# Interface variants of a minibinder against a DUF4174 domain-containing protein

The starting design is a helical, 89-residue minibinder modelled against a DUF4174 domain-containing protein from Rhodobacterales.

Target sequence: MIRRTALALIGFFTLTAGIGAAQGAETPSLDEPIRPAGDTTLDEFLWLKRPLLVFADNPSDPRYVQQMQLITERIDVLVDRDVVVITDTDPAARSPIRRAMRPRGFMLMQLAKDGSVIIRKASPWDVREITRSIDKQPLRQQEVRDRRDALREP

Starting binder: NNEEHKQYVKDLIEVLKEIIEKYGKKSKVAKKKAEELLKKVENGDLDEKAVEEQAGLVVSSVADVSNDKETDNIARELMAIVMAVLKTQ

This is the structural model for those sequences.
Amino acid sequence: MIRRTALALIGFFTLTAGIGAAQGAETPSLDEPIRPAGDTTLDEFLWLKRPLLVFADNPSDPRYVQQMQLITERIDVLVDRDVVVITDTDPAARSPIRRAMRPRGFMLMQLAKDGSVIIRKASPWDVREITRSIDKQPLRQQEVRDRRDALREP
Amino acid sequence: NNEEHKQYVKDLIEVLKEIIEKYGKKSKVAKKKAEELLKKVENGDLDEKAVEEQAGLVVSSVADVSNDKETDNIARELMAIVMAVLKTQ
Repeated sequence: MIRRTALALIGFFTLTAGIGAAQGAETPSLDEPIRPAGDTTLDEFLWLKRPLLVFADNPSDPRYVQQMQLITERIDVLVDRDVVVITDTDPAARSPIRRAMRPRGFMLMQLAKDGSVIIRKASPWDVREITRSIDKQPLRQQEVRDRRDALREP
Repeated sequence: NNEEHKQYVKDLIEVLKEIIEKYGKKSKVAKKKAEELLKKVENGDLDEKAVEEQAGLVVSSVADVSNDKETDNIARELMAIVMAVLKTQ
């Protein structure tokens, strides 16, 4: 791990790179596609995952409940697109992700791998609409081509 | 910070060679994407957007063939070093 002398640049990435408490405490494995915001930052996902952020003021919000049902029914197509679902139903915790995005009430946001927001909605959305929006992104289209090329090359 | 930049470039070359060694037999796409980024770095072709996107494609191709903690760590390390290279140029 430490065989490279360029430990992380300060600023955006380096304080949380690999060994930070947020990574160690809240990122158990690659097969946990839905997880609470906790102390995680959006920088942790940059160019690695597509965060799907689901905000509500409490876990009983009917829009939150509906959105999570839609997500869990089709989680496999989201995971196939490197989506990580991040939930935050506790404004009082002032999670780093909540502070960065500043939602009010129920809010659904999909980020691209470069951190840009491609979906921002105040009501539940069908997963097909979410995946359609991701599939329009040039980087996603290249990922799909790469997978096809891998299957055709010996 | 010319000295820092030179060291980060060296580290980027090292991690890309490690990715090719560890994942290249499992994934020809991972090998190809990593070799393409390595060539850009060795030639000094450090356009920020192109390098970031290519690094993202390296990560995606590696993740397609392995989903363990070691792979997650090397992907995070790659992205951290890439950003260090771009920030210090």

Binder helices 2 and 3 lie along the target helix running from Pro138 to Ala150. Helices 3 and 4 cover the target loop bearing Trp47 and Leu48, while helices 1 and 4 meet the target's N-terminal segment. All structures and effects here are computed: a prediction, not an assay, decides each outcome. Each candidate is made from, and compared with, the best design so far, called the template.

## Binder helices 3 and 4

Under glutamine 7 to glutamate and methionine 79 to lysine, predicted affinity moves downward. Gln7 has no lasting target contact, whereas Met79 rests on target Trp47 and Leu48. The candidate cannot be placed reliably. A charge on this hydrophobic patch is the likelier cause, though the mutations are not separated.

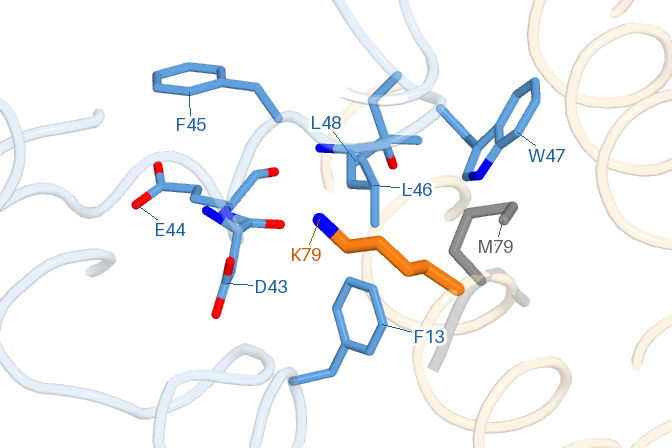
Methionine 79 to lysine, overlaid on the template pose near target Trp47 and Leu48, with the old side chain gray, the new one orange and target residues blue. In every panel, a dashed line is a polar contact in that particular model; only those that persist from model to model count as bonds in the text.

The next candidate carries leucine 57 to asparagine and serine 60 to arginine, and is predicted to bind far more weakly. On helix 3, Leu57 meets target Leu139 and Gln142, and Ser60 meets target Glu143. No dependable complex emerges. Lost hydrophobic contact or crowding by arginine could be responsible.

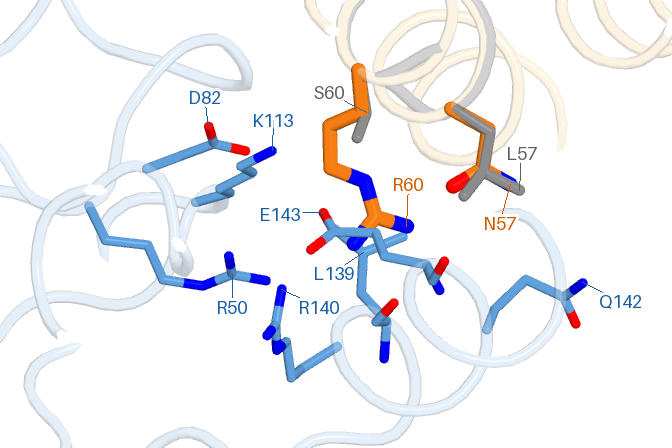
Leucine 57 to asparagine and serine 60 to arginine, overlaid on the template pose near target Leu139, Gln142 and Glu143.

With glutamate 53 to tryptophan, modelled binding improves greatly. Glu53 on helix 3 lies against target Trp47, while Trp53, in a shifted pose, covers target Pro138, Leu139 and Gln142. The broad indole probably suits this largely nonpolar end of the target helix. Binder Ser60 also gains a hydrogen bond to target Glu143. This candidate becomes the template.

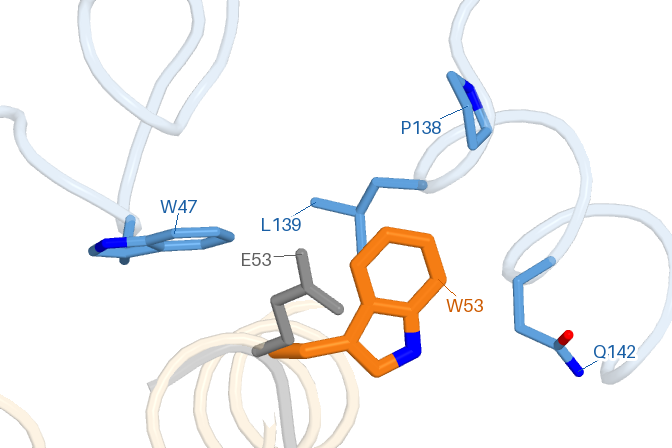
Glutamate 53 to tryptophan, with target Trp47, Pro138, Leu139 and Gln142.

## Binder helices 1 and 2 and the start of helix 4

Per the model, binding after tyrosine 8 to glutamate and lysine 28 to leucine moves sharply downward. Tyr8 on helix 1 sits against target Leu7 and Ala8, while Lys28 on helix 2 only grazes target Ala150, Glu153 and Pro154. The candidate's placement is uncertain. Putting an acid against nonpolar residues may be the greater cost.

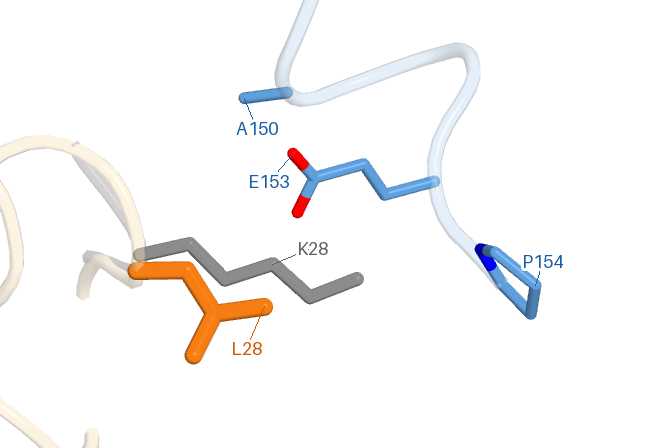
Lysine 28 to leucine, overlaid on the template pose near target Ala150, Glu153 and Pro154.

When it comes to glutamine 7 to leucine and aspartate 72 to tyrosine, predicted binding gets much worse. Position 7 loosens its contact with target Thr5. Asp72 on helix 4 merely brushes target Leu30, but Tyr72 reaches target Pro28, Leu30, Glu44 and Leu48 and hydrogen-bonds to the Glu44 backbone. The binder shifts, parting its Met79 from target Leu48 and its Arg76 from target Leu30, which may outweigh the added contacts.

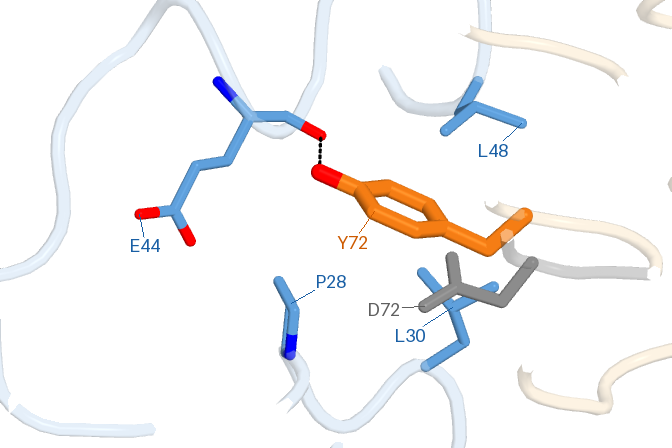
Aspartate 72 to tyrosine, with target Pro28, Leu30, Glu44 and Leu48.

Under glutamine 7 to asparagine and lysine 32 to tyrosine, computed affinity falls steeply. Gln7 touches target Thr5 in this template, and Lys32 on helix 2 has no consistent partner. The candidate has no reliable pose, and these sparse contacts do not explain the loss.

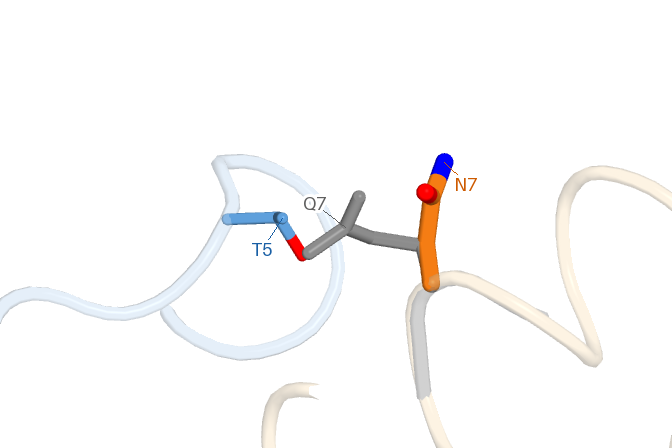
Glutamine 7 to asparagine, overlaid on the template pose near target Thr5.

A candidate with glutamate 18 to methionine and lysine 28 to methionine is predicted to bind more weakly. Position 18 has no stable contact before or after, and Met28 settles on target Glu153. As the pose changes, binder Trp53 leaves target Gln142 and binder Ser60 loses its hydrogen bond. Removing a positive charge near the acidic Glu153 may contribute.

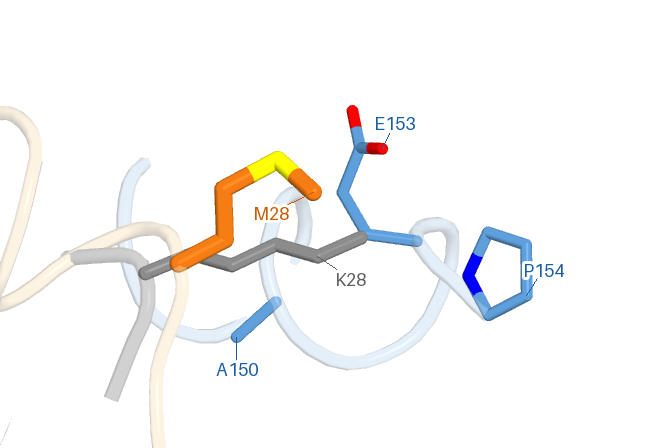
Lysine 28 to methionine, with target Ala150, Glu153 and Pro154.

With aspartate 72 to arginine, modelled binding weakens greatly. Arg72 presses against target Leu30 and Leu48, and again the binder shifts, its Arg76 and Met79 losing those respective partners. Since this single mutation repeats the pattern seen with tyrosine, bulk at position 72 probably displaces useful packing.

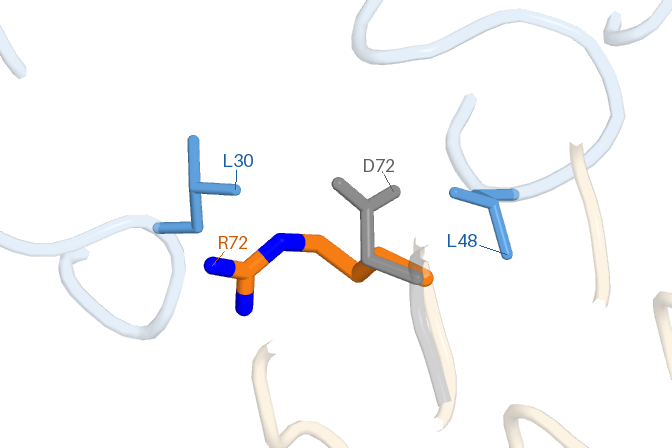
Aspartate 72 to arginine near target Leu30 and Leu48, with the template overlaid on the new pose.

## The target's Trp47 loop and binder helix 3

Per the model, binding after glutamate 52 to glutamine and methionine 83 to phenylalanine moves upward. Gln52 keeps the contact with target Trp47 and adds a hydrogen bond to it. On helix 4, Phe83 lies against target Leu46 and Trp47, which Met83 only skims. A neutral amide and an aromatic ring both plausibly suit this patch, but the pose also shifts and neither mutation is tested alone. Both enter the template.

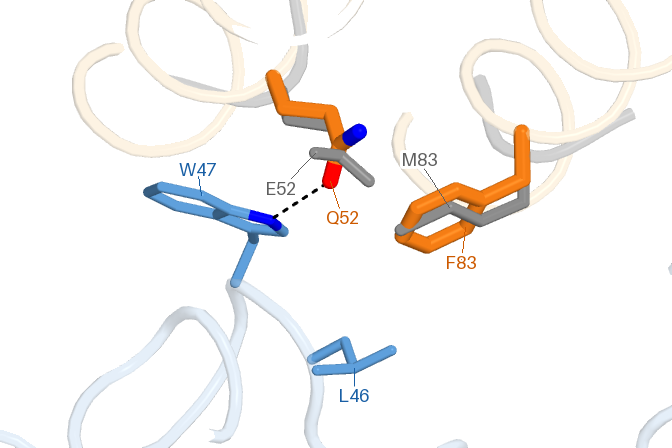
Glutamate 52 to glutamine and methionine 83 to phenylalanine, with target Leu46 and Trp47.

As for leucine 57 to proline, predicted binding gets much worse. Leu57 fits against target Leu139 and Gln142, and its replacement yields no trustworthy pose. Proline probably distorts helix 3 and, like the earlier asparagine, cannot supply leucine's packing.

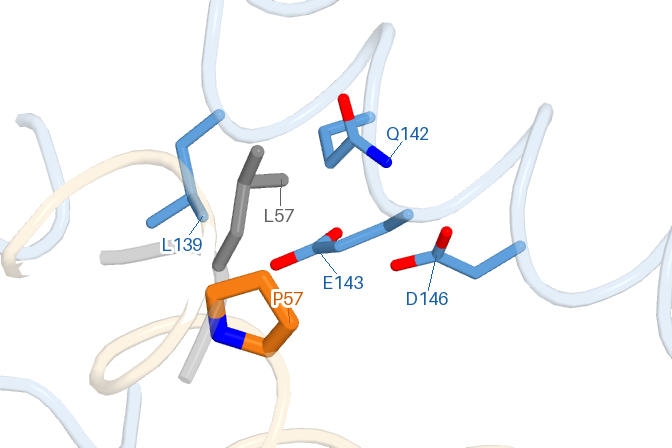
Leucine 57 to proline, with target Leu139, Gln142, Glu143 and Asp146.

Under tyrosine 8 to isoleucine and serine 60 to aspartate, expected affinity drops sharply. Tyr8, here against target Thr5 and Leu9, gives way to an isoleucine with no regular partner. In the altered pose, position 60 leaves target Glu143 for Lys121, Ala122 and Ser123, and binder Trp53 loses target Pro138. Repulsion between the new aspartate and Glu143 may drive the move.

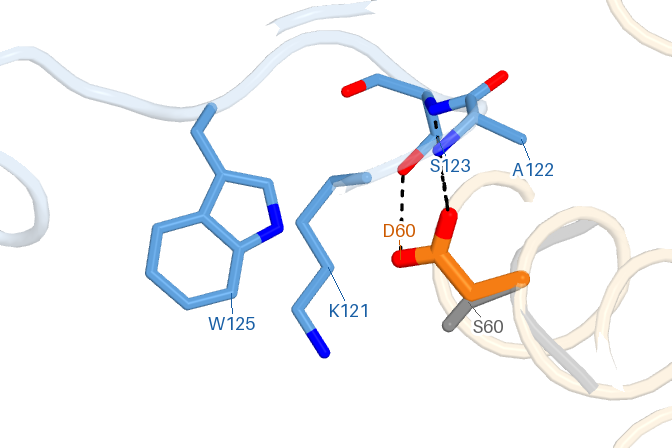
Serine 60 to aspartate near target Lys121, Ala122 and Ser123, with the template overlaid on the new pose.

## The target's N-terminal segment and Leu30 loop

A candidate combining aspartate 11 to glutamate and valine 59 to tryptophan is predicted to bind more weakly. Position 11 on helix 1 trades target Arg3 for Arg4 and Thr5. On helix 3, Trp59 keeps valine's contact with target Leu48 and extends to Leu30. The ring may be too large for this site, although either mutation could be responsible.

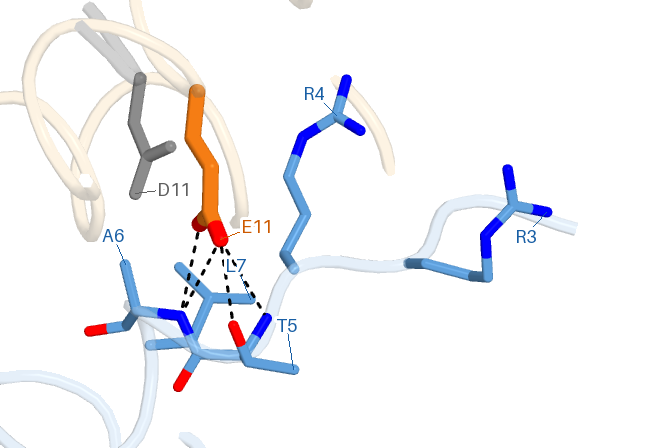
Aspartate 11 to glutamate, with target Arg3, Arg4 and Thr5.

With glutamate 18 to aspartate and arginine 76 to glutamine, computed binding weakens. In this template Glu18 forms a salt bridge with target Arg3, whereas the shorter Asp18 only brushes target Ile2. Binder Val15 and Glu77 also lose Arg3. Gln76 stays on target Leu30 but lacks arginine's charge and reach, so the cost could lie at either site.

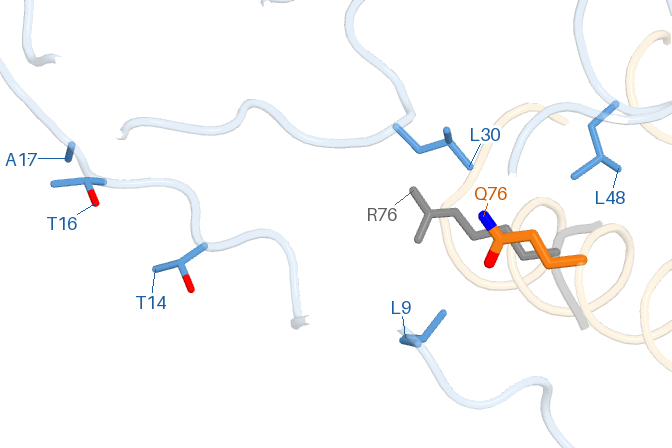
Arginine 76 to glutamine, with target residues including Leu30 and Leu48.

Per the model, binding after aspartate 11 to histidine and isoleucine 81 to methionine moves neither clearly up nor down. His11 gives up target Arg3 for a glancing contact with Arg4, and position 81 on helix 4 moves from target Ala6 to Leu7. The shifted binder also loses its salt bridges to Arg3, which suggests that they are dispensable and may not explain the preceding result. The template is retained.

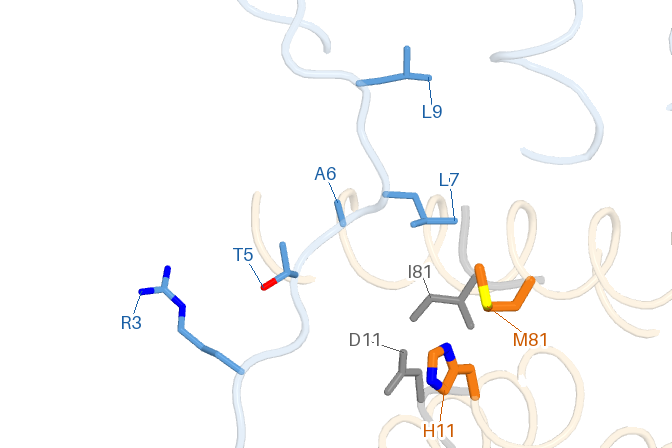
Aspartate 11 to histidine and isoleucine 81 to methionine, with target Arg3, Ala6 and Leu7.

## The end of binder helix 3

When it comes to alanine 63 to arginine and asparagine 67 to arginine, predicted binding gets better. Neither original residue, on helix 3 and the following loop respectively, holds a target contact. Both arginines form salt bridges with target Asp31 and Asp82, and Arg63 also leans on target Leu30. Pairing with these acids apparently outweighs the nearby positive charges of target Lys49 and Arg147. The mutations are carried forward together, their separate shares unknown.

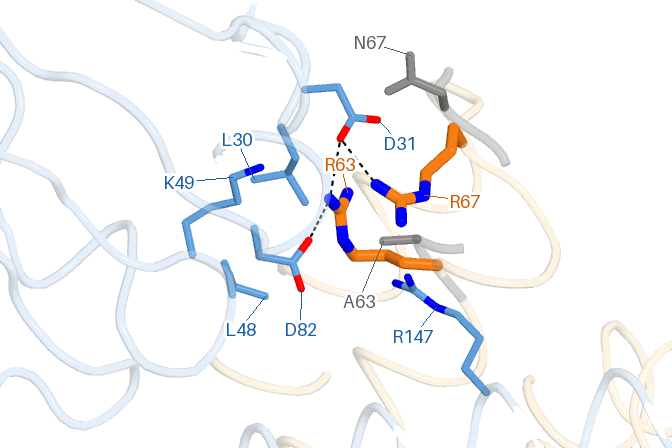
Alanine 63 to arginine and asparagine 67 to arginine, with target Leu30, Asp31, Lys49, Asp82 and Arg147.

Under aspartate 11 to serine and valine 59 to phenylalanine, modelled affinity moves downward. Ser11 lacks aspartate's hydrogen bond to target Thr5 and hardly reaches Arg3. Phe59 spans target Leu48 and Leu30, while binder Arg63 loses Leu30 and binder Arg67 loses target Asp82. Crowding would fit both aromatics tried at position 59, though each comes with a mutation at position 11.

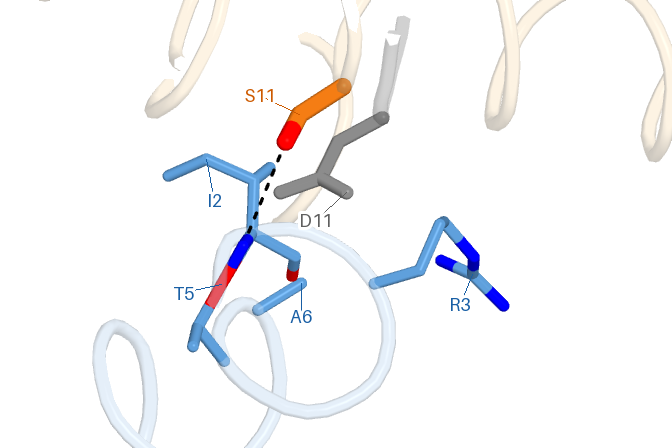
Aspartate 11 to serine, with target Ile2, Arg3 and Thr5.

## Binder helix 4 and the target's N-terminal segment

A candidate with glutamate 77 to aspartate and isoleucine 81 to tyrosine is predicted to bind about as strongly as the template, which is kept. The salt bridge from position 77 switches from target Arg3 to Arg4. Ile81 only grazes Arg3, whereas Tyr81 rests on Arg4. One target arginine seems able to stand in for the other.

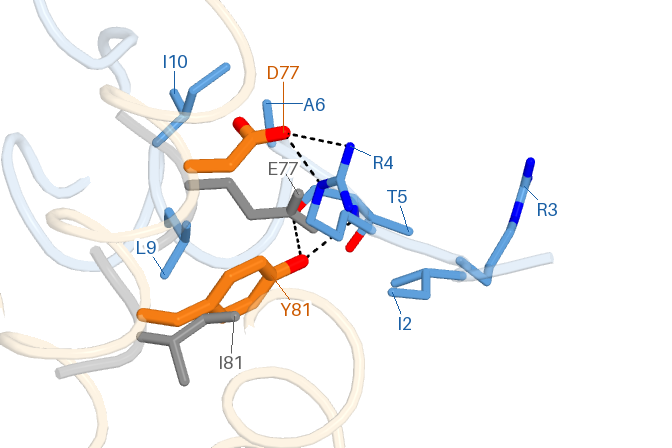
Glutamate 77 to aspartate and isoleucine 81 to tyrosine, with target Arg3, Arg4 and Ala6.

With glutamate 77 to tryptophan and alanine 80 to methionine, computed binding holds roughly steady. Trp77 keeps the contact with target Ala6 but forfeits the polar bonds to Arg3, and position 80 moves from target Leu9 to Ile10. Added nonpolar surface may offset the lost bonds. Neither mutation is carried forward.

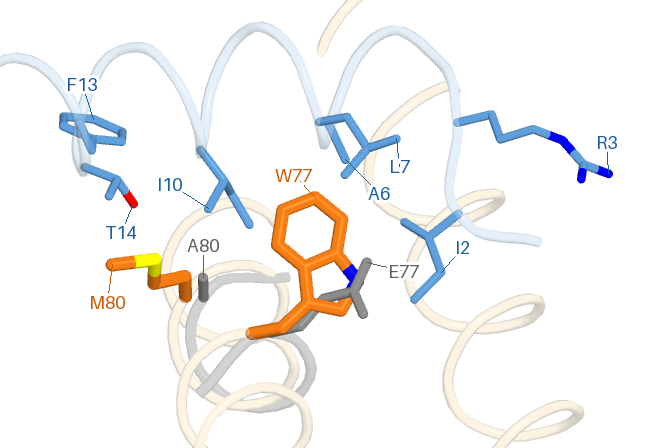
Glutamate 77 to tryptophan and alanine 80 to methionine, with target Arg3, Ala6 and Ile10.

## The whole interface

The best design of the series carries Gln52, Trp53, Arg63, Arg67 and Phe83. Its interface is modelled with confidence, and its predicted binding is far better than that of the start.

Final binder: NNEEHKQYVKDLIEVLKEIIEKYGKKSKVAKKKAEELLKKVENGDLDEKAVQWQAGLVVSSVRDVSRDKETDNIARELMAIVFAVLKTQ

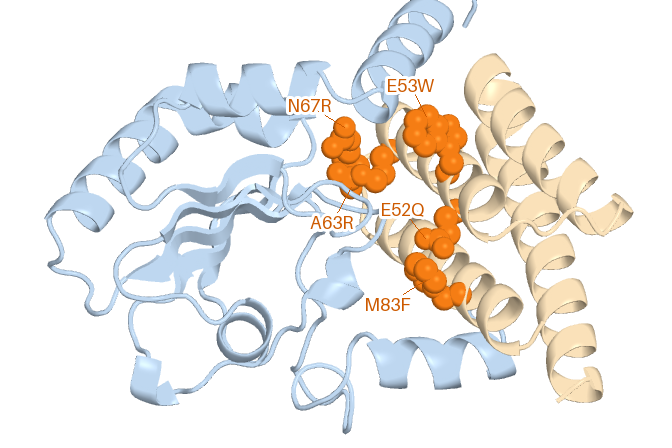
The final complex, with the target pale blue, the binder pale orange and the side chains that differ from the start as orange spheres.

The predictions favor a binder whose helices 3 and 4 engage three target patches. At target Pro138 and Leu139, they favor tryptophan at binder position 53, the only gain traced to a single mutation, alongside leucine at 57. At target Leu46, Trp47 and Leu48, they favor a neutral hydrogen-bonding residue at 52, a compact valine at 59, methionine at 79 and an aromatic ring at 83. At target Asp31 and Asp82, they favor long, positive side chains at 63 and 67.

They disfavor proline at binder position 57 and bulk at 72. Paired mutations argue more tentatively against charge at 60 or 79, aromatics at 59, and replacing binder Gln7, Tyr8, Glu18 or Lys28. Binder positions 77, 80 and 81 appear tolerant. Throughout, an added contact is a poor guide to predicted affinity if it displaces packing already in place.